# Tuning a nanobody against a Phyllobacteriaceae toxin

The target was a toxin from Phyllobacteriaceae, or possibly one domain of it: MAHRIRLRPRARADMLDIWKYVAAENERAAEKIIARINDVFLLLASEPEAGRRRSELSEGLRSFPAGSYVVFYEVREKTVDIVRVVSGYRDITGDLMNE

The starting binder was a nanobody of 125 residues: QVQLVESGGGVVQPGRSLRLSCAASGSIKSFKLMGWYRQAPGKQRELVASIITTTGSENYADSVKGRFTISRDNSKNTMYLQMNSLKPEDTAVYYCYAATATTVGFGDMIVYFYWGQGTQVTVSS

In silico complex, binder last:
Amino acid sequence: MAHRIRLRPRARADMLDIWKYVAAENERAAEKIIARINDVFLLLASEPEAGRRRSELSEGLRSFPAGSYVVFYEVREKTVDIVRVVSGYRDITGDLMNE
Amino acid sequence: QVQLVESGGGVVQPGRSLRLSCAASGSIKSFKLMGWYRQAPGKQRELVASIITTTGSENYADSVKGRFTISRDNSKNTMYLQMNSLKPEDTAVYYCYAATATTVGFGDMIVYFYWGQGTQVTVSS
């Protein structure tokens, strides 16, 4: 039985931005944080409802921590849509969804 | 060509311990995620414990934290669930599961799950 992790275009940009930001100081650390975020994606494929509901930001949205980052996602039939991946130190508001 | 076989289930009194085993055909290193689910009659399937094989990161359901421990033995291609301080609410069929992932497109993943046949655990006075 298969589930799909699908990154929305903004989430793909987020992942690249994270890599660039961290790799400017330490490429090995950048590799590790990207791997940790990917591990969270895998966990969410196995347990899509593990994340906290974030209906105050958007209907159907959930969040799950990945180290110092937070993964925002929505659950579809057999698919986990990754909406955003942002720093956990950032104030999380409705503006997050406006790109 | 992936087969998972659970063992170690049984009937025990509350407060006792059991150790479940999951033997995998093929290399355990080929799986990215391994773990245990349980399902009691009339209930939804519940995650019990999981482990990310590359980092060793463990995840547990709140209902079992501090009582259950997941572990692996790569030399024997075996995963374990040590279940201590068992309670009647732990009564369920326990399933070993494993997952592989294939990267597709630009960062997307397809995740394939494999399940064992289940082993019954019954905790009754």
């Amino acid at each position: 039985m298969a589930h799909r992790i699908r990154l929305r275009p903004r989430a793909r940009a987020d992942m690249l931005d994270i890599w660039k930001y961290v790799a400017a100081e330490n490429e090995r650390a950048a590799e590790k944080i990207i791997a940790r975020i990917n591990d969270v994606f895998l966990l969410l494929a196995s347990e899509p409802e593990a994340g906290r509901r974030r209906s105050e930001l958007s209907e159907g949205l959930r969040s799950f921590p990945a180290g110092s980052y937070v993964v925002f996602y929505e659950v579809r039939e057999k698919t986990v849509d990754i909406v955003r991946v942002v720093s956990g130190y950032r104030d999380i508001t409705g503006d997050l969804m406006n790109e | 060509q992936v087969q998972l076989v659970e063992s170690g289930g049984g009937v025990v009194q509350p407060g006792r311990s059991l150790r479940l085993s999951c033997a995998a055909s093929g290399s355990i290193k080929s799986f990215k995620l391994m773990g245990w689910y349980r399902q009691a009659p009339g209930k939804q399937r519940e995650l019990v414990a999981s482990i990310i094989t590359t980092t060793g990161s463990e995840n547990y359901a709140d209902s079992v934290k501090g009582r259950f421990t997941i572990s692996r033995d790569n030399s024997k291609n075996t995963m374990y669930l040590q279940m201590n301080s068992l309670k009647p609410e732990d009564t369920a069929v326990y399933y070993c599961y494993a997952a592989t992932a294939t990267t597709v497109g630009f960062g997307d993943m397809i995740v394939y799950f494999y399940w064992g046949q289940g082993t019954q655990v019954t905790v009754s006075s």

All structures and binding effects described here were predicted by computer, and none was measured in a laboratory. Numbering runs sequentially along each chain and follows no antibody scheme.

The site combined the toxin's N-terminal segment, Met1 to Leu7, with helical surface around its Arg12 and from Ile34 to Ser46. The nanobody's third binding loop, CDR3, lay along that segment, with Met109, Val111 and Phe113 making backbone hydrogen bonds to target Ile5, His3 and Met1. CDR1, CDR2 and framework residues met the surface from target Asp39 to Glu47. Each trial was compared with the baseline, the best design up to that point.

## CDR3 and the toxin's N-terminal segment

Trial 1, Gly107Tyr/Ile110Asp/Phe113Glu, all in CDR3, ranked worse than the starting design. Phe113 had rested against target His3, Ala45 and Ser46. Glu113 gave up these contacts and the backbone bond to target Met1, engaging target Ala2 instead, and the binder's Val111 lost its backbone bond too. Tyr107 only grazed the toxin, while Asp110 stayed against target Arg4. Replacing a ring with a carboxylate may have loosened the paired strands, though that substitution was not isolated.

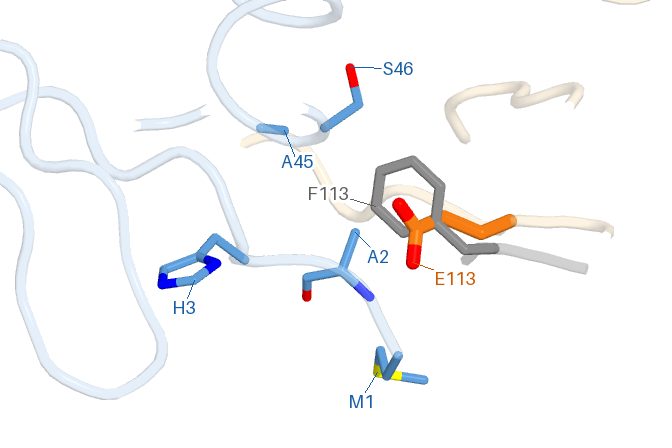
Phe113Glu is shown near target Met1, Ala2, His3, Ala45 and Ser46, with the old side chain gray, the new one orange and target residues blue. Dashes in these pictures mark polar contacts in a single prediction; the text counts only contacts that most of the models share.

In trial 2, Phe106Gly left the ranking about the same, and the baseline was kept. Glycine lost the ring's contact with target Arg12 but retained the backbone hydrogen bond to it, which needs no side chain. The binder's Asp108 lost its salt bridge to that arginine, while Met109 gained contact with target Phe41. Apparently the ring was dispensable, or the changes offset each other.

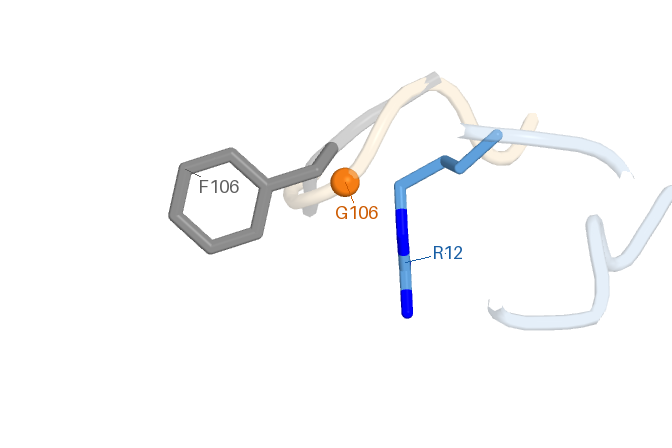
Phe106Gly is shown beside target Arg12.

Leu33Tyr/Thr54Asn/Val111His ranked far worse in trial 3. No reliable complex was predicted, so there were no new contacts to read. Leu33 in CDR1 had touched target Leu42, Thr54 in CDR2 had brushed target Asp39, and Val111 had sat against target Leu42 and Ala45. Larger, more polar rings at 33 and 111 plausibly fitted this hydrophobic surface poorly.

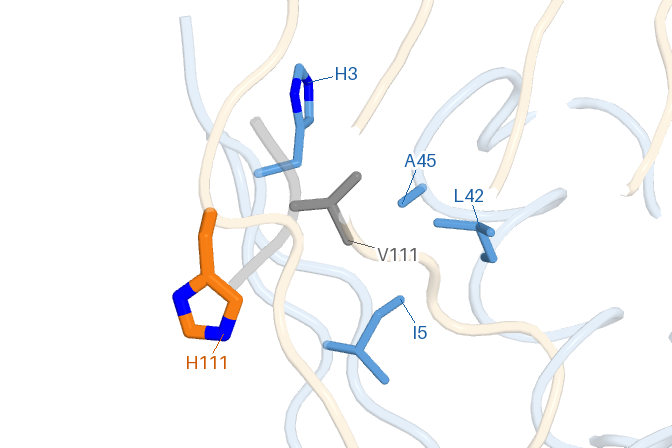
Val111His, laid onto the earlier design's pose, is shown with target His3, Ile5, Leu42 and Ala45.

Trial 4 combined Gly107Tyr/Phe113Glu and ranked far worse, again without a dependable binding arrangement. It removed the ring that had lain against target His3, Ala45 and Ser46, and added bulk near target Leu7. Since it differed from trial 1 only in lacking Ile110Asp, the aspartate may have softened the damage there.

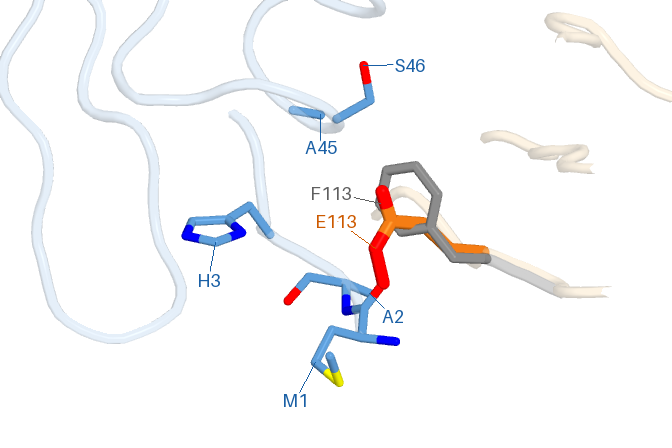
Phe113Glu is shown with target Met1, Ala2, His3, Ala45 and Ser46.

With Phe106Ile/Gly107Arg, trial 5 ranked far worse, and its placement on the toxin was uncertain. Phe106 had contacted target Arg12, and Gly107 had skimmed target Leu7. Because losing the ring had been tolerated, suspicion fell on the new positive charge near the toxin's arginine, although a branched isoleucine could also have strained the loop.

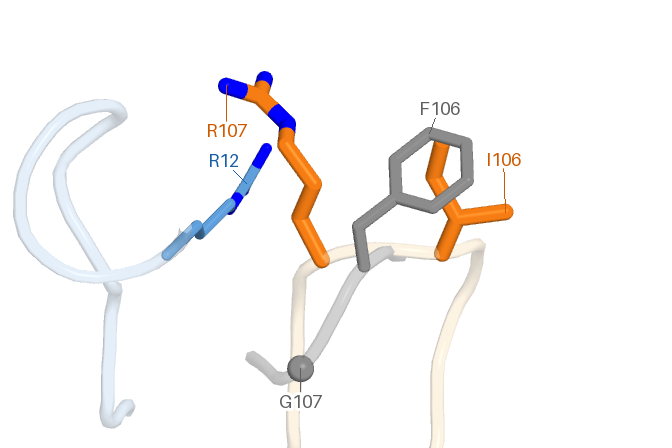
Gly107Arg and Phe106Ile, laid onto the earlier design's pose, are shown near target Arg12.

## The helical surface and the strand beside it

Trial 6 introduced Thr54Arg/Ser57Arg/Gly107Tyr, which ranked better and became the baseline. In CDR2, Arg54 turned threonine's faint contact with target Asp39 into a salt bridge and also lay against target Ala35. Arg57 only brushed target Phe64, where serine had made no consistent contact. In CDR3, Tyr107 reached target Leu7, Met15 and Leu16, a hydrophobic patch that glycine could not cover.

Both the charge pairing and the added packing could explain the gain. Tyr107's success in this company also pointed toward Glu113 as the likelier problem in trials 1 and 4.

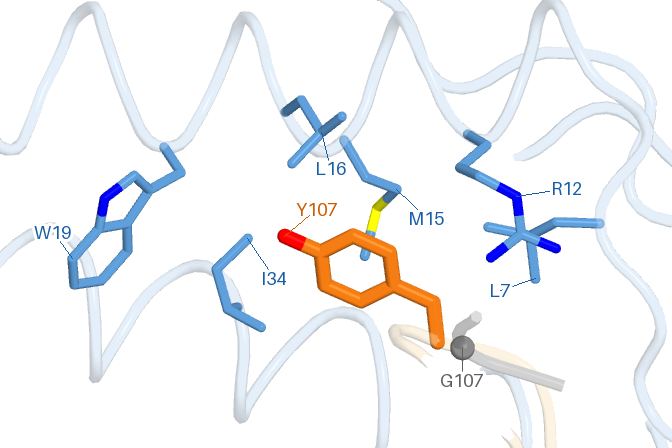
Gly107Tyr is shown among target Leu7, Arg12, Met15, Leu16, Trp19 and Ile34.

Met109Gln/Phe113Glu, in trial 7, ranked far worse. Met109 had nestled among target Ile5, Asn38, Phe41 and Leu42. Gln109 kept its backbone bond and packing with target Ile5 but lost the helix, and Glu113 again left target His3, Ala45 and Ser46. Glutamine is about as long as methionine, but its amide is costly to bury without hydrogen-bond partners, which may have contributed.

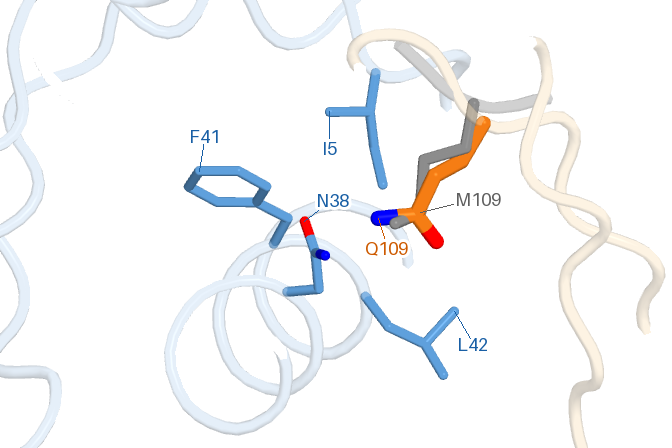
Met109Gln is shown with target Ile5, Asn38, Phe41 and Leu42.

Trial 8, Val104Leu, ranked level with the baseline and was not kept. This CDR3 position went from no lasting contact to a glancing one with target Arg4, while small gains and losses appeared elsewhere along the loop. At the rim of the interface, a slightly longer side chain probably had little to bury.

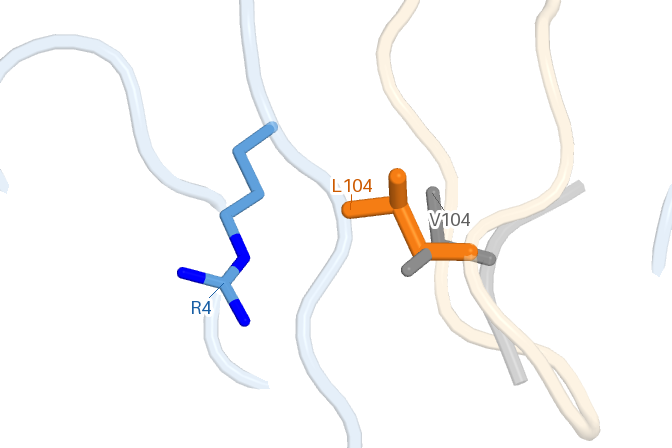
Val104Leu is shown near target Arg4.

## CDR2 at the toxin's Asp39, and the CDR3 strand

Ile52Pro alone made trial 9 rank far worse. Proline still touched target Asp39, as isoleucine had, and the binder's Thr55 even gained a hydrogen bond to it, although Met109 lost target Asn38. These contacts did not explain so large a drop. Proline restricts the backbone and lacks an amide hydrogen, so it may have disturbed CDR2 itself.

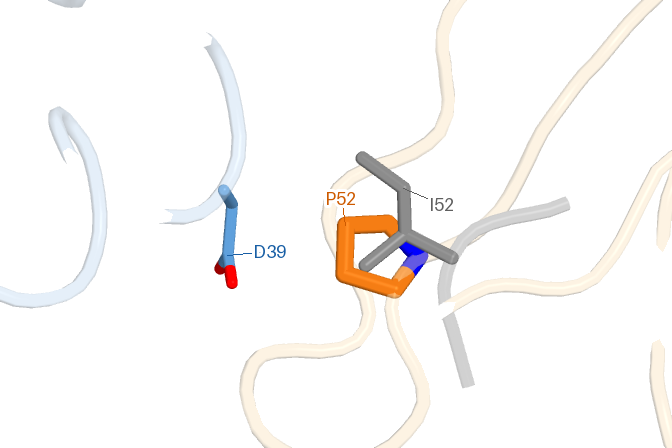
Ile52Pro is shown beside target Asp39.

Trial 10 carried Ile52Phe/Met109Gln/Phe113Glu and ranked far worse. Phe52 preserved the contact with target Asp39. Gln109 and Glu113 held their backbone bonds to target Ile5 and Met1, yet both lost their predecessors' packing against the helix. New polar contacts, including a salt bridge from the binder's Asp108 to target Arg4, did not compensate. Backbone pairing seemed insufficient without hydrophobic side chains to support it.

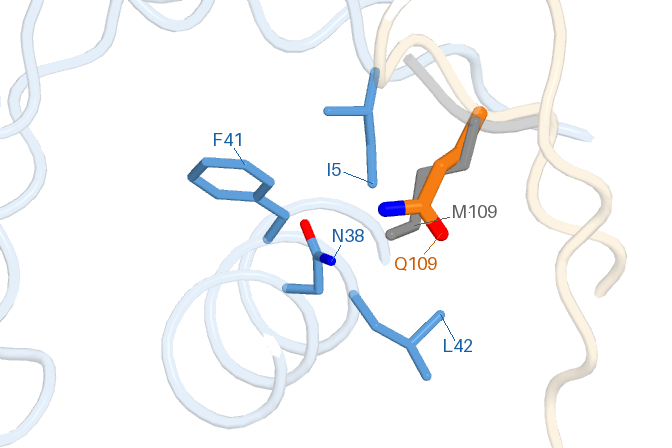
Met109Gln is shown against target Ile5, Asn38, Phe41 and Leu42.

The combination in trial 11, Ile52Phe/Ile110Asp/Phe113Glu, ranked worse. Phe52 extended its contact from target Asp39 to Leu43, and Asp110 replaced simple packing against target Arg4 with a salt bridge. Glu113, however, lost its backbone bond and only hovered near the toxin's N-terminus, Ala45 and Ser46. That loss plausibly outweighed any benefit from the other substitutions.

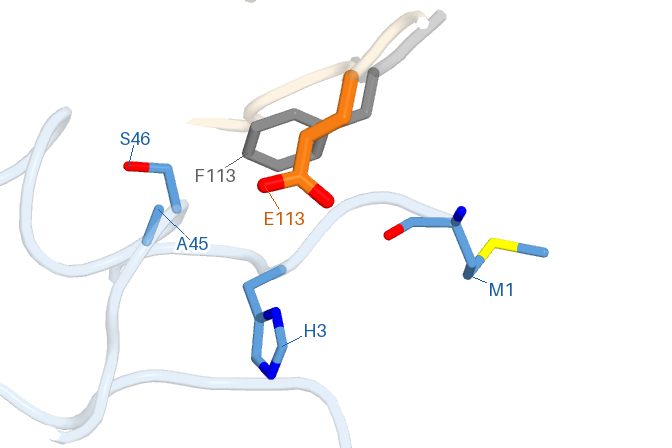
Phe113Glu is shown near target Met1, His3, Ala45 and Ser46.

Ala99Leu/Ile110Asp ranked better in trial 12, and both substitutions entered the baseline. Asp110 again formed a salt bridge with target Arg4, this time with Phe113 in place. Side chains alternate sides along a strand, so 110 could face the toxin's arginines while 109 and 111 faced hydrophobic surface. Near the base of CDR3, Leu99 lightly touched target Leu42 and Ser46, which alanine had not steadily reached. The charge match was an appealing explanation, but the credit could not be divided.

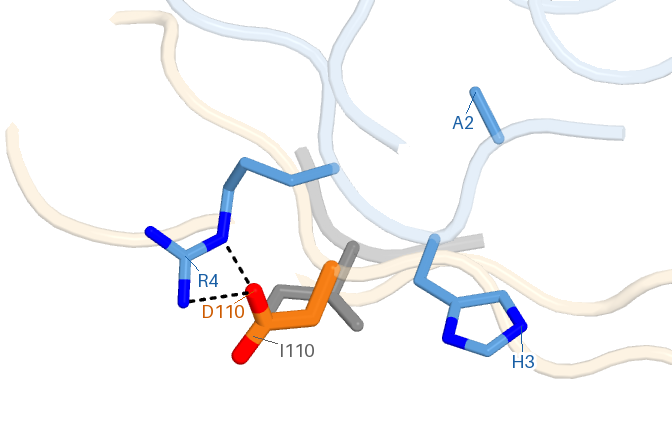
Ile110Asp is shown with target Ala2, His3 and Arg4.

Trial 13, Ile52Phe/Met109Tyr/Phe113Gln, ranked far worse. Tyr109 stayed with target Ile5 but lost Phe41 and Leu42, suggesting that a rigid ring could not follow methionine's flexible path. Gln113 scarcely reached target Ser46 and lost target Met1, so an uncharged polar residue did not restore phenylalanine's packing either. Phe52 touched target Asp39 but lost Leu43, and framework residues Tyr37 and Leu47 shed contacts at this end of the site.

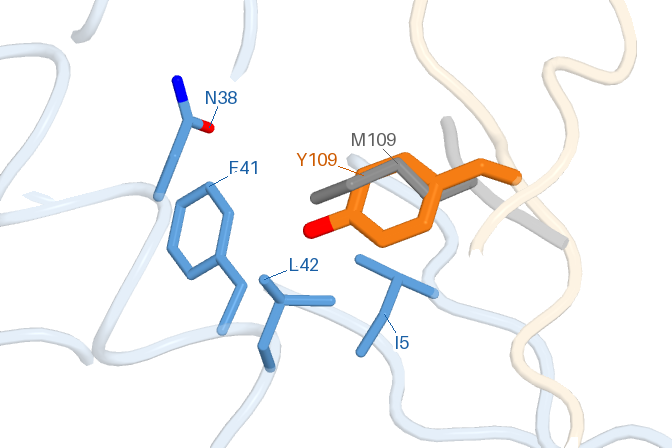
Met109Tyr is shown with target Ile5, Asn38, Phe41 and Leu42.

On its own, Ile52Phe ranked better in trial 14 and was carried forward. Its local contacts did not explain why, since the ring kept target Asp39 and lost isoleucine's contact with target Leu43. The gains lay in CDR3, where Met109 formed a backbone hydrogen bond to target Arg6, Asp110 made a salt bridge with that arginine, and Phe113 reached target Ala2. The larger side chain may have adjusted how the nanobody sat. Its companions had probably masked any benefit in earlier trials.

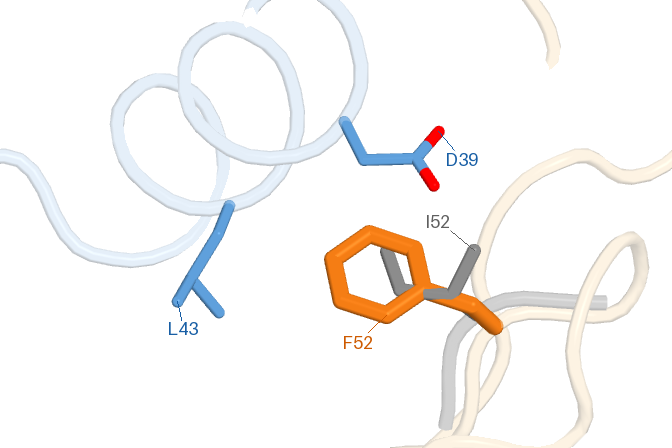
Ile52Phe is shown beside target Asp39 and Leu43.

## The base and middle of CDR3

In trial 15, Leu99Phe ranked far worse and yielded no trustworthy complex. Leu99 had by then settled against target Leu42. Alanine and leucine had both been accommodated here, so the broad, rigid ring probably exceeded the available space.

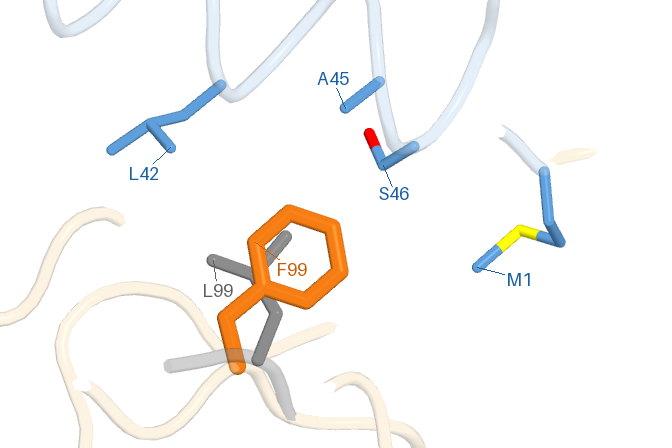
Leu99Phe, laid onto the earlier design's pose, is shown with target Met1, Leu42, Ala45 and Ser46.

Tyr107Met/Val111Trp, trial 16, ranked far worse, with the binding arrangement unresolved. Tyr107 had covered target Leu7 and Met15, while Val111 had fitted against target His3, Ile5 and Ala45. Tryptophan may have crowded the paired strands, as histidine perhaps did in trial 3, but losing the tyrosine could also have mattered.

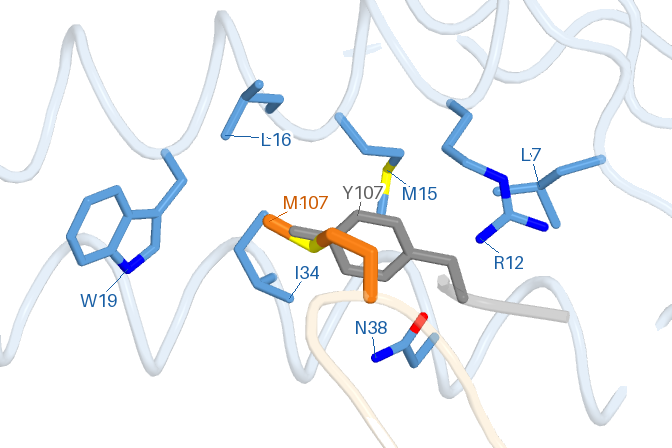
Tyr107Met is shown among target Leu7, Arg12, Met15, Leu16, Trp19, Ile34 and Asn38.

Trial 17, Asp108Ile/Asp110Gly, ranked worse. Asp108 had formed a salt bridge with target Arg12 and a hydrogen bond to the backbone of target Leu7, and Asp110 had paired with target Arg6. Ile108 turned instead to target Asn38, Phe41 and Leu42, Gly110 made no stable contact, and the binder's Phe106 moved from target Arg12 to Met15, Trp19 and Ile34. The loop apparently rearranged, and its new hydrophobic contacts did not make up for the lost polar ones.

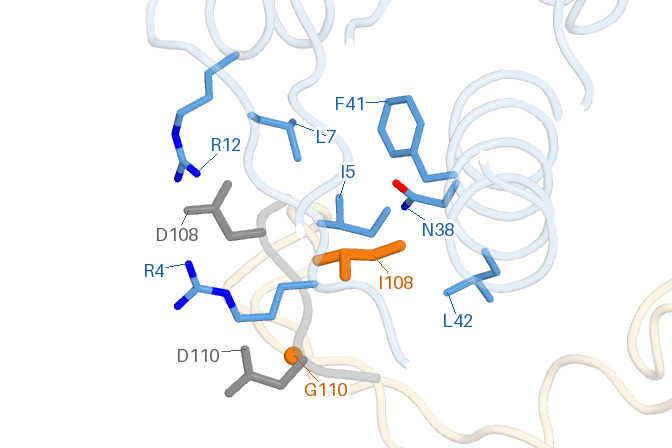
Asp108Ile and Asp110Gly are shown with target Arg4, Ile5, Leu7, Arg12, Asn38, Phe41 and Leu42.

## The whole interface

The best design came from trial 14 and carried Ile52Phe/Thr54Arg/Ser57Arg/Ala99Leu/Gly107Tyr/Ile110Asp. It ranked far better than the start, and its interface was predicted with confidence.

Its sequence was: QVQLVESGGGVVQPGRSLRLSCAASGSIKSFKLMGWYRQAPGKQRELVASIFTRTGRENYADSVKGRFTISRDNSKNTMYLQMNSLKPEDTAVYYCYALTATTVGFYDMDVYFYWGQGTQVTVSS

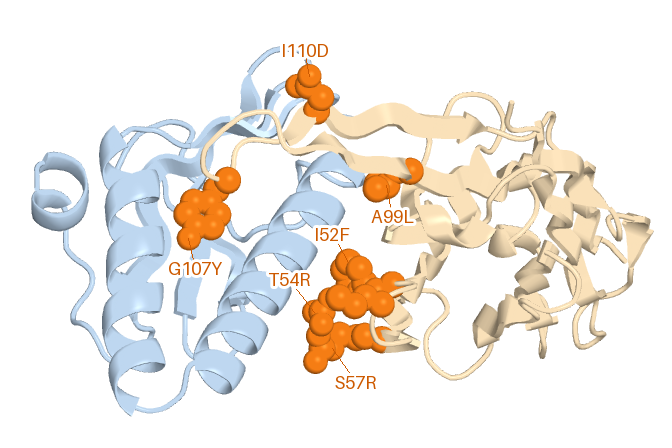
The final complex is shown with the target pale blue, the binder pale orange and the side chains that differ from the start as orange spheres.

The predictions favored a CDR3 that paired with the toxin's N-terminal strand and supported that pairing with well-fitted hydrophobic side chains. These were a flexible Met109 against target Ile5, Phe41 and Leu42, a compact Val111 by target Ala45, and an aromatic Phe113 between the toxin's N-terminus and Ser46. Tyr107 covered target Leu7 and Met15, Leu99 met target Leu42, and Phe52 outranked isoleucine beside target Asp39.

Around this core, the favored designs matched charges, with Asp108 and Asp110 facing the toxin's arginines and Arg54 facing its Asp39. Arg57 was less convincing, as it was never tested alone and ended near the like charge of target Arg36. Binder positions 104 and 106 showed some tolerance.

The clearest things to avoid were proline at binder position 52 and phenylalanine at 99. On evidence from combined substitutions, the predictions also disfavored polar replacements at 109 or 113, bulky rings at 109 or 111, arginine at 107, and removing both aspartates.